# Designing a nanobody against a DUF1330 domain-containing protein

Target, a DUF1330 domain-containing protein: MSKAYVVAEIQVTNADAYAEYRPLATASVAQYGGQFLVRGGTRVQKEGRDDAHNEGWRSVLVEFPSLQQAQLWYDSVEYAKAMEIRHANSIGRLFIVEGI

Starting nanobody, numbered sequentially along the chain: EVQLVESGGGLVQAGGSLRLFCAASGFTFSRRDMAWLRQAPGKRREWVAMISLSGKPYYADSVKDRFTISRDNAKNTVSLQMNSLKPEDTAIYFCAAFGEEGESPREGQDHWGQGTQVTVSS

A model of the two together, with the target as the first chain:
Amino acid sequence: MSKAYVVAEIQVTNADAYAEYRPLATASVAQYGGQFLVRGGTRVQKEGRDDAHNEGWRSVLVEFPSLQQAQLWYDSVEYAKAMEIRHANSIGRLFIVEGI
Amino acid sequence: EVQLVESGGGLVQAGGSLRLFCAASGFTFSRRDMAWLRQAPGKRREWVAMISLSGKPYYADSVKDRFTISRDNAKNTVSLQMNSLKPEDTAIYFCAAFGEEGESPREGQDHWGQGTQVTVSS
């Protein structure tokens, strides 16, 4: 079964309120068998001119055992609590891609 | 070498109590969110309790008000007090240390213990 990858780029807009996201999100990822490969690690811009994209933005990459498992995580009750916090206190994008 | 070693599992009657311990070494314990997860036979792994690096606890709804997670940064331990145990709490319980935000690859990795069996008889 091909692995799947949650790719997110997130800019926090309210750091104090957002602080509750990380523990809840991390626990839900662990429950559904996900593994963080990138969690706010150093980002080196090579192409593109979006300097605002580099400022205050964090990159996240989470590996799941399958596309189905990644979708089960995203749609889960456990992640829903974290997702409310992320939506209220950050901007960005998140999508899931299937690997080869 | 990172190690997480669980202990305190065993057989207990429904309504009873157990206390699990997780001893950690090989990483900076005070900088990690710590958690307990469990897996029953034929079931998927589920999150049980977590305690943030600042000491704030979080619980799954199924164990709220029955389980208490705590940490001791001086001893590098996390514990789970389990009261009012039910047969559905029967599982292997795993200790986890979650990776640090924005750090090097080693500090960013999650770590897992081997698990300790908890069996609750009716």

All the structures and outcomes described here are model predictions, and none comes from an experiment.

## 1. Y58L + F98Q

What happens when two aromatic residues, in CDR2 and CDR3, become leucine and glutamine? The design ranks far worse, and the starting nanobody remains the template. There, Y58 hydrogen-bonds to target E20 and rests against E20 and P23, while F98 covers the target's helical T26, A27 and A30. The variant cannot be placed reliably, so lost helix packing is only a plausible cause, and neither substitution can be singled out.

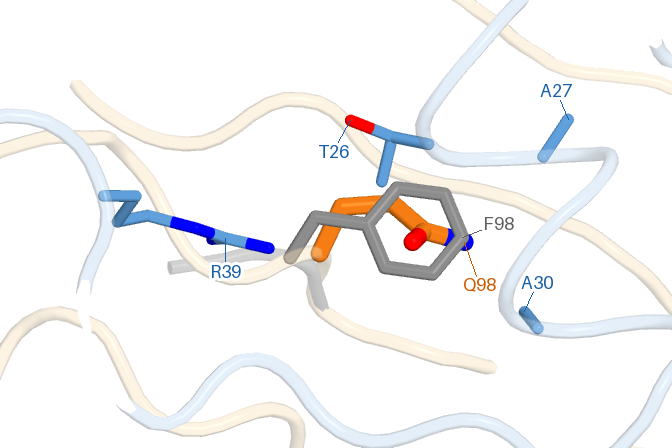
F98Q overlaid on the template's pose, with the old side chain gray, the new one orange, and target T26, A27, A30 and R39 blue. In every panel, a dashed line is a polar contact in that particular model; only those that persist from model to model count as bonds in the text.

## 2. Y58H + E103H

How does a histidine in each of those loops fare? Predicted affinity rises, and this becomes the template. H58 keeps the hydrogen bond and packing with target E20, and its smaller ring meets target L24 instead of P23. H103 grazes target G41, whereas glutamate had no steady partner. Either substitution could supply the gain, which comes although binder L37 and F98 leave target A30.

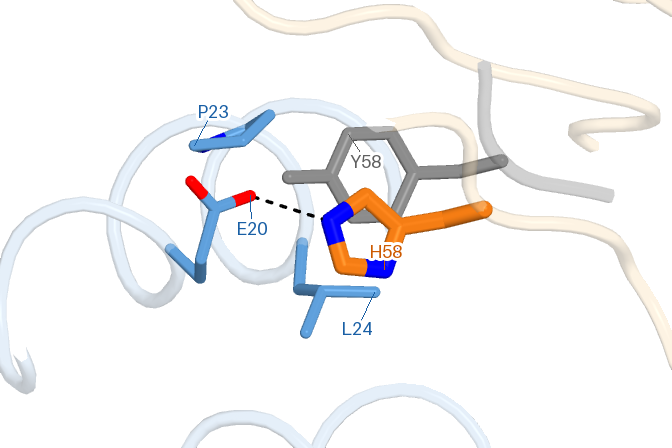
Y58H beside target E20, P23 and L24.

## 3. M50V + F98S

What if positions 50 in CDR2 and 98 in CDR3 both shrink? The design ranks better, and both substitutions carry forward. V50 keeps methionine's packing against target P23 and L24 but gives up A27. S98 only brushes the target, where phenylalanine covered P23, T26 and A27. Meanwhile, binder S52 and S54 gain hydrogen bonds to target E20, suggesting that CDR2 settles more favorably against the helix.

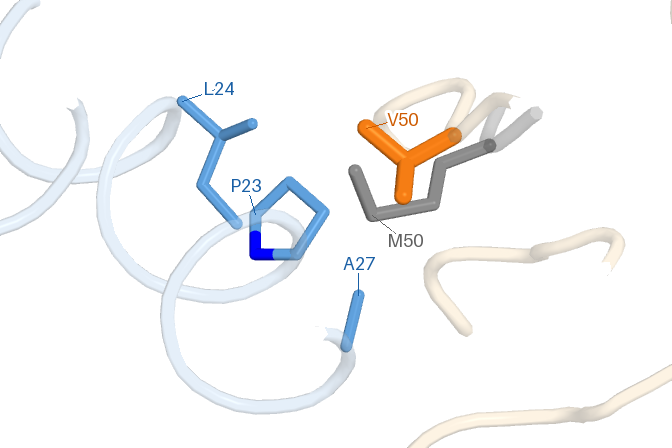
M50V with target P23, L24 and A27.

## 4. V50S + G99E

How do serine at 50 and glutamate at CDR3 position 99 compare? Predicted affinity falls sharply, and no dependable pose emerges. In the template, V50 offers a nonpolar surface to target P23 and L24, and the G99 backbone hydrogen-bonds to target R39. Serine may be too small and polar for the first role, or glutamate may crowd the second.

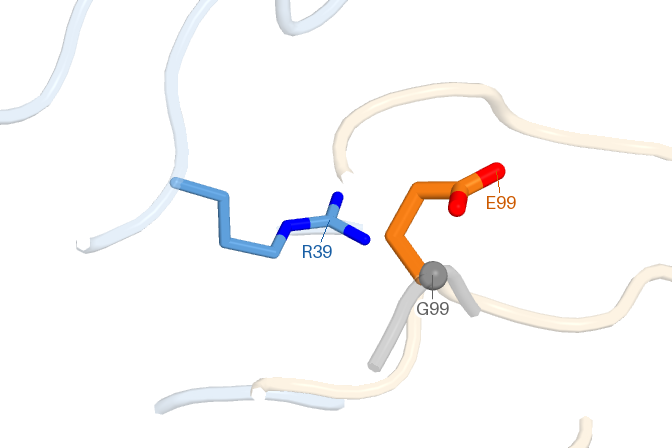
G99E superimposed on the template's pose near target R39.

## 5. D33Y

What does tyrosine do in place of the CDR1 aspartate? The design is predicted to bind far worse. Binder D33 sits against target P23, and a large ring may not fit so close to the helix. The substitution stands alone, so the loss belongs to it, but without a reliable pose, crowding remains an inference.

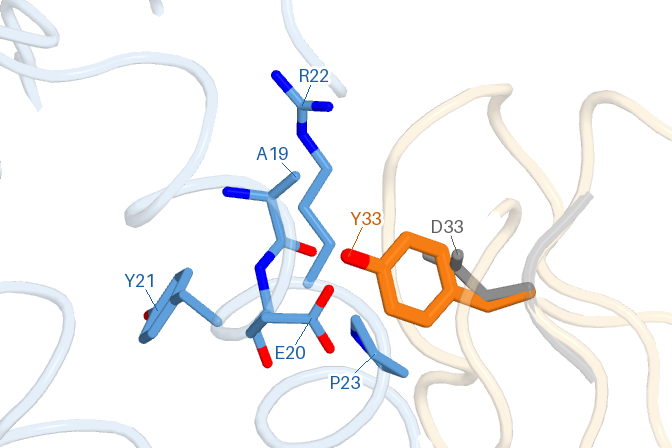
D33Y overlaid on the template's pose beside target A19 through P23.

## 6. D110N

Does it matter whether CDR3 position 110 carries an acid or its amide? The amide ranks far worse. D110 forms a salt bridge with target R39, whereas N110 manages only a hydrogen bond. Binder S52 and S54 also lose their bonds to target E20. Since the two side chains are nearly the same size, the negative charge is probably what counts.

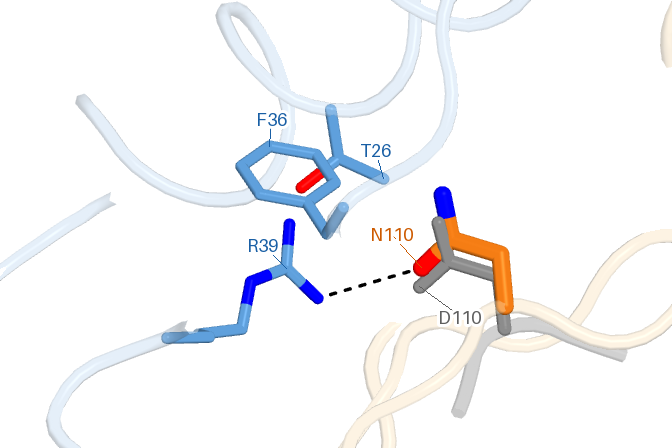
D110N with target T26, F36 and R39.

## 7. G102A

What comes of adding a methyl group to this CDR3 glycine? Predicted affinity is essentially unchanged, and the template keeps G102. Both residues make a backbone-to-backbone hydrogen bond with R39, on a target strand. That bond needs no side chain, which may be why alanine neither helps nor hinders.

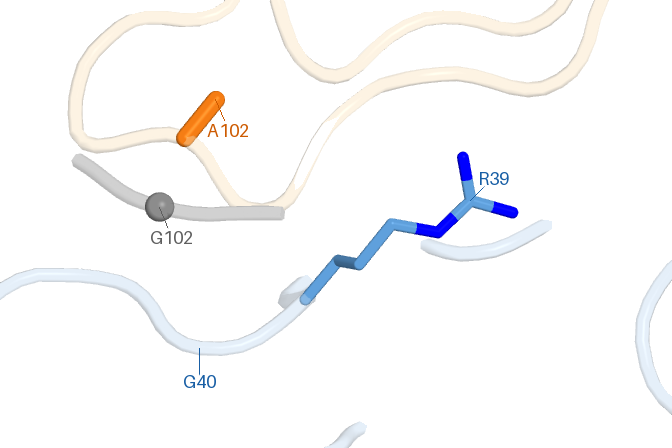
G102A next to target R39 and G40.

## 8. H58Y + E101Q

Suppose tyrosine returns to binder position 58 while a CDR3 glutamate becomes glutamine: what follows? The design ranks far worse. Y58 lies against target P23 and L24 without histidine's hydrogen bond to E20, and binder S52 and S54 release that glutamate too. Q101 still touches target R22 and R39 but loses the salt bridge to target R58. Polar contacts go in both places, so either substitution could be responsible.

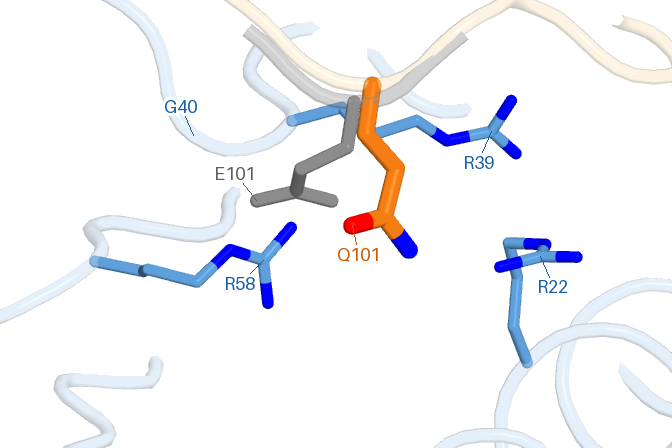
E101Q among target R22, R39, G40 and R58.

## 9. D33N + G102R

Where does a more positive charge across CDR1 and CDR3 lead? Predicted affinity falls steeply. N33 still rests against target P23, and R102 keeps the backbone bond to target R39, so these contacts explain little. Elsewhere, V50 leaves target L24 and S54 leaves target E20. Removing an acid and adding a base may be unfavorable near the target's arginines.

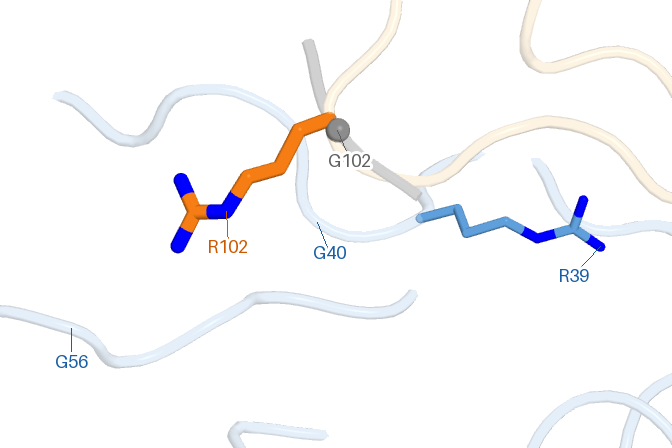
G102R with target R39, G40 and G56.

## 10. G108E + D110Y

What if CDR3 carries its acid at 108, with tyrosine at 110? This design ranks worse. E108 leans on target R39 in place of glycine's backbone hydrogen bond. Y110 gives up the salt bridge to that arginine, instead covering target T26, A27 and A30 and bonding to the A27 backbone. Binder G99 and G102 also lose their bonds to target R39, and the new helix contacts apparently do not make up the difference.

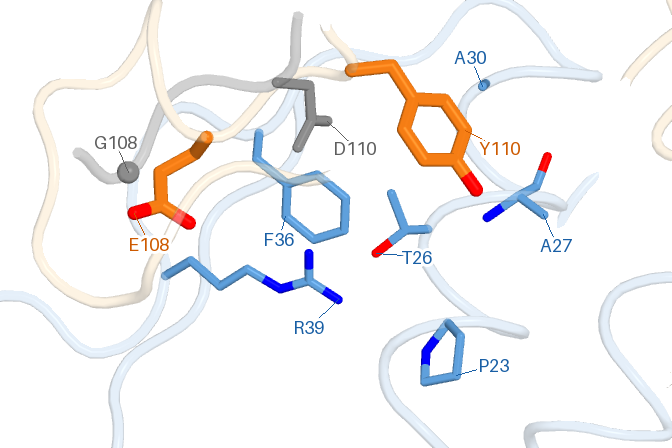
G108E + D110Y with target P23, T26, A27, A30, F36 and R39.

## 11. D33Y + E101W

How do large aromatics serve in place of two loop acids? The design is predicted to bind far worse and has no trustworthy pose. The template's D33 touches target P23, and its E101 pairs with target R58, a salt bridge tryptophan cannot make. D33Y alone already causes a large loss, so this says little about W101.

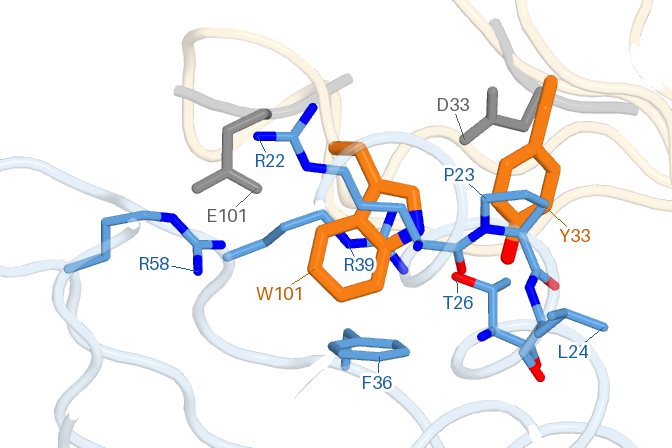
D33Y + E101W overlaid on the template's pose, near target R22, P23, R39 and R58.

## 12. H58K + E101Q

And if glutamine at 101 is paired with lysine in CDR2? Predicted affinity falls a long way, with no reliable placement. Lysine might in principle pair with target E20, but it lacks the ring that H58 sets against target L24. Glutamine removes the charge facing target R58. Both designs containing E101Q fare badly, which casts suspicion on it without isolating it.

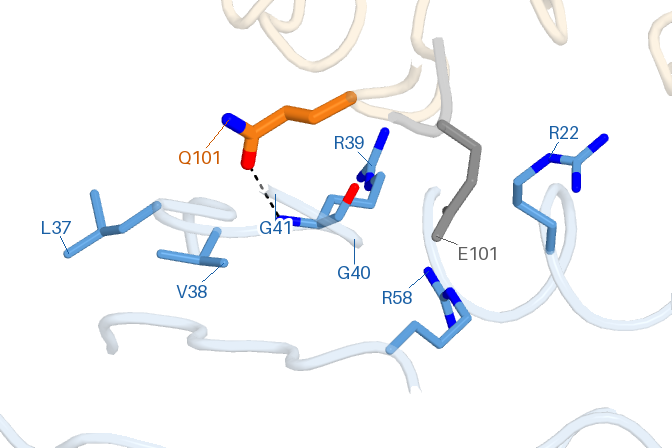
E101Q with target R22, L37 through G41, and R58.

## 13. D110S

What does a small hydroxyl side chain do at 110? The design ranks far worse. The salt bridge to target R39 disappears, S110 finds no lasting partner, and binder G99 loses its backbone bond to the same arginine. Together with D110N, this suggests that polarity cannot stand in for charge here.

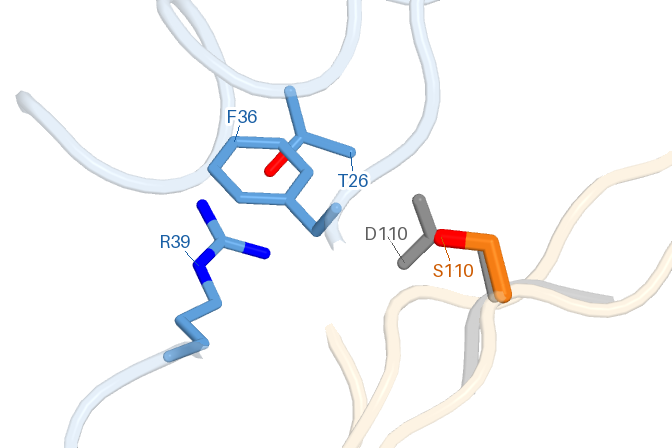
D110S beside target T26, F36 and R39.

## 14. Y59F + E101Y

How does phenylalanine in CDR2 combine with tyrosine at 101? The pair is predicted to bind worse. F59 gains a backbone hydrogen bond to target K81, which Y59 only skims. Y101 preserves the packing against target R22 and R39 but not the salt bridge to target R58. That missing charge pair is the likelier cause, though the substitutions are not separated.

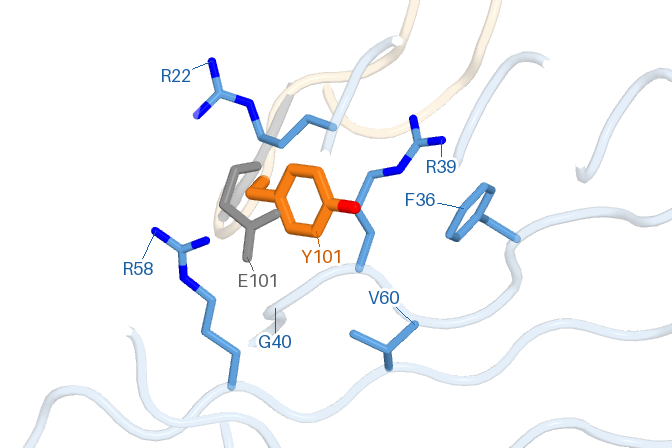
E101Y among target R22, F36, R39, G40, R58 and V60.

## 15. E100D + E101R

What happens when one CDR3 glutamate shortens and its neighbor reverses charge? The design ranks far worse. Whereas E100 hardly reaches target R39, D100 takes over the packing against target R22 and R39 and the salt bridge to target R58. R101 meets target G41 and the R39 backbone. Framework R44, however, loses its bonds to target Y32 and E78. Those losses, or a positive charge near the target's arginines, may outweigh the replacement bridge.

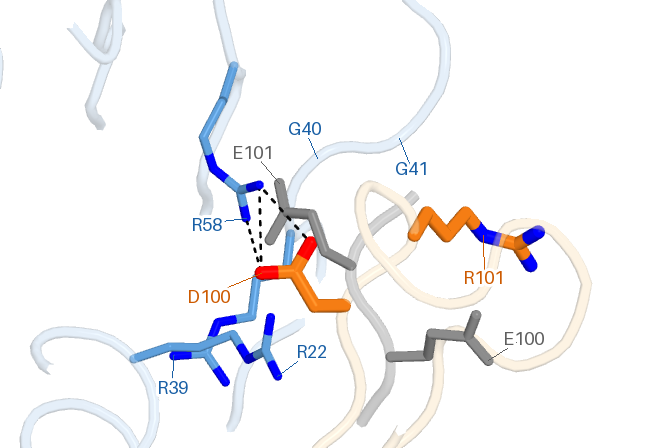
E100D + E101R with target R22, R39, G40, G41 and R58.

## 16. S98F

What does phenylalanine do at 98 now that valine occupies 50? Predicted affinity rises, making this the template. Serine scarcely reaches target T26 and R39, while the ring covers target P23, T26 and A27, probably burying more nonpolar helix surface. Binder H103 also settles against target G41. This sequence differs from design 2 only by M50V, so the gain in design 3 appears to come from valine, in spite of serine.

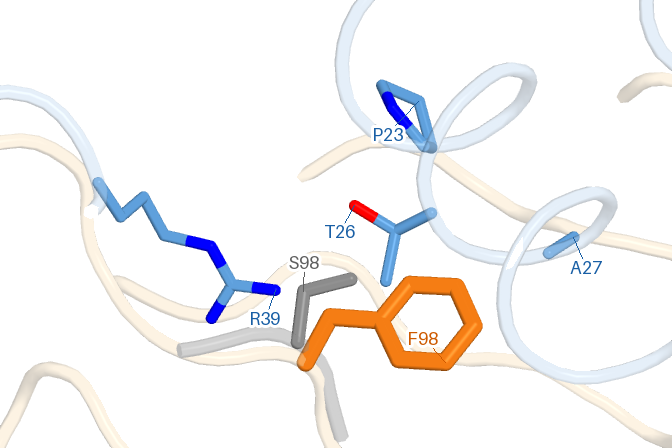
S98F beside target P23, T26, A27 and R39.

## 17. V50Y + Y59D

How does CDR2 respond to tyrosine at 50 and aspartate at 59? The design is predicted to bind far worse. Y50 keeps valine's contact with target P23 but loses L24, and binder S52 and S54 no longer bond to target E20. Position 59 has no steady contact before or after. The bulky Y50 may displace the loop, although an indirect effect of D59 remains possible.

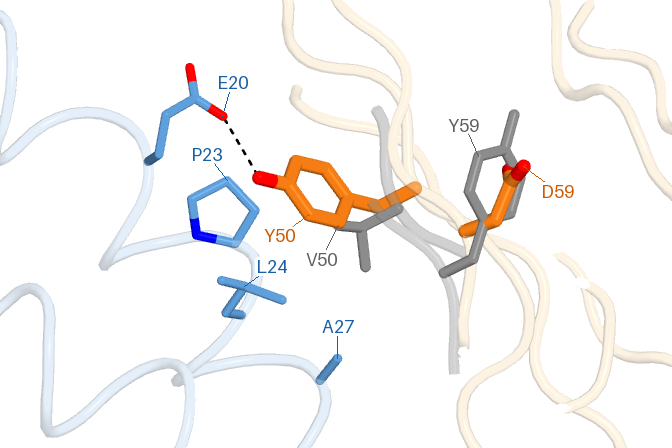
V50Y + Y59D with target E20, P23, L24 and A27.

## What does this target want from a binder?

Design 16, carrying M50V + Y58H + E103H, is the best overall and ranks far better than the start.

Its sequence: EVQLVESGGGLVQAGGSLRLFCAASGFTFSRRDMAWLRQAPGKRREWVAVISLSGKPHYADSVKDRFTISRDNAKNTVSLQMNSLKPEDTAIYFCAAFGEEGHSPREGQDHWGQGTQVTVSS

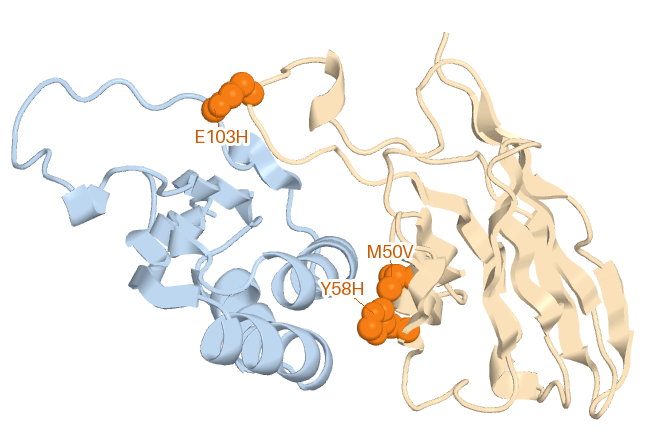
The final complex, with the target pale blue, the binder pale orange, and the side chains of M50V, Y58H and E103H as orange spheres.

The predictions favor acids facing the target's strand arginines: binder D110 for target R39 and, less directly tested, E101 for target R58. Binder G99, G102 and G108 add backbone bonds to target R39, with alanine tolerated at 102. H103 hydrogen-bonds to the target loop at G40 and T42, though its contribution is never separated from that of H58.

Along the target helix, they favor an aromatic ring at binder position 98, a compact nonpolar residue at 50, and hydrogen-bond donors at 52, 54 and 58 around target E20. Framework R44, E46, W47 and W112 extend the interface over target A27, A30, Q31 and Y32.

They disfavor tyrosine at 33 and neutral residues at 110. Paired substitutions also argue against losing the acid at 101, arginine at 102, and serine or tyrosine at 50. Finally, an extra contact does not guarantee higher predicted affinity: a salt bridge from binder D33 to target R22 appears in several poorer designs and is absent from the best.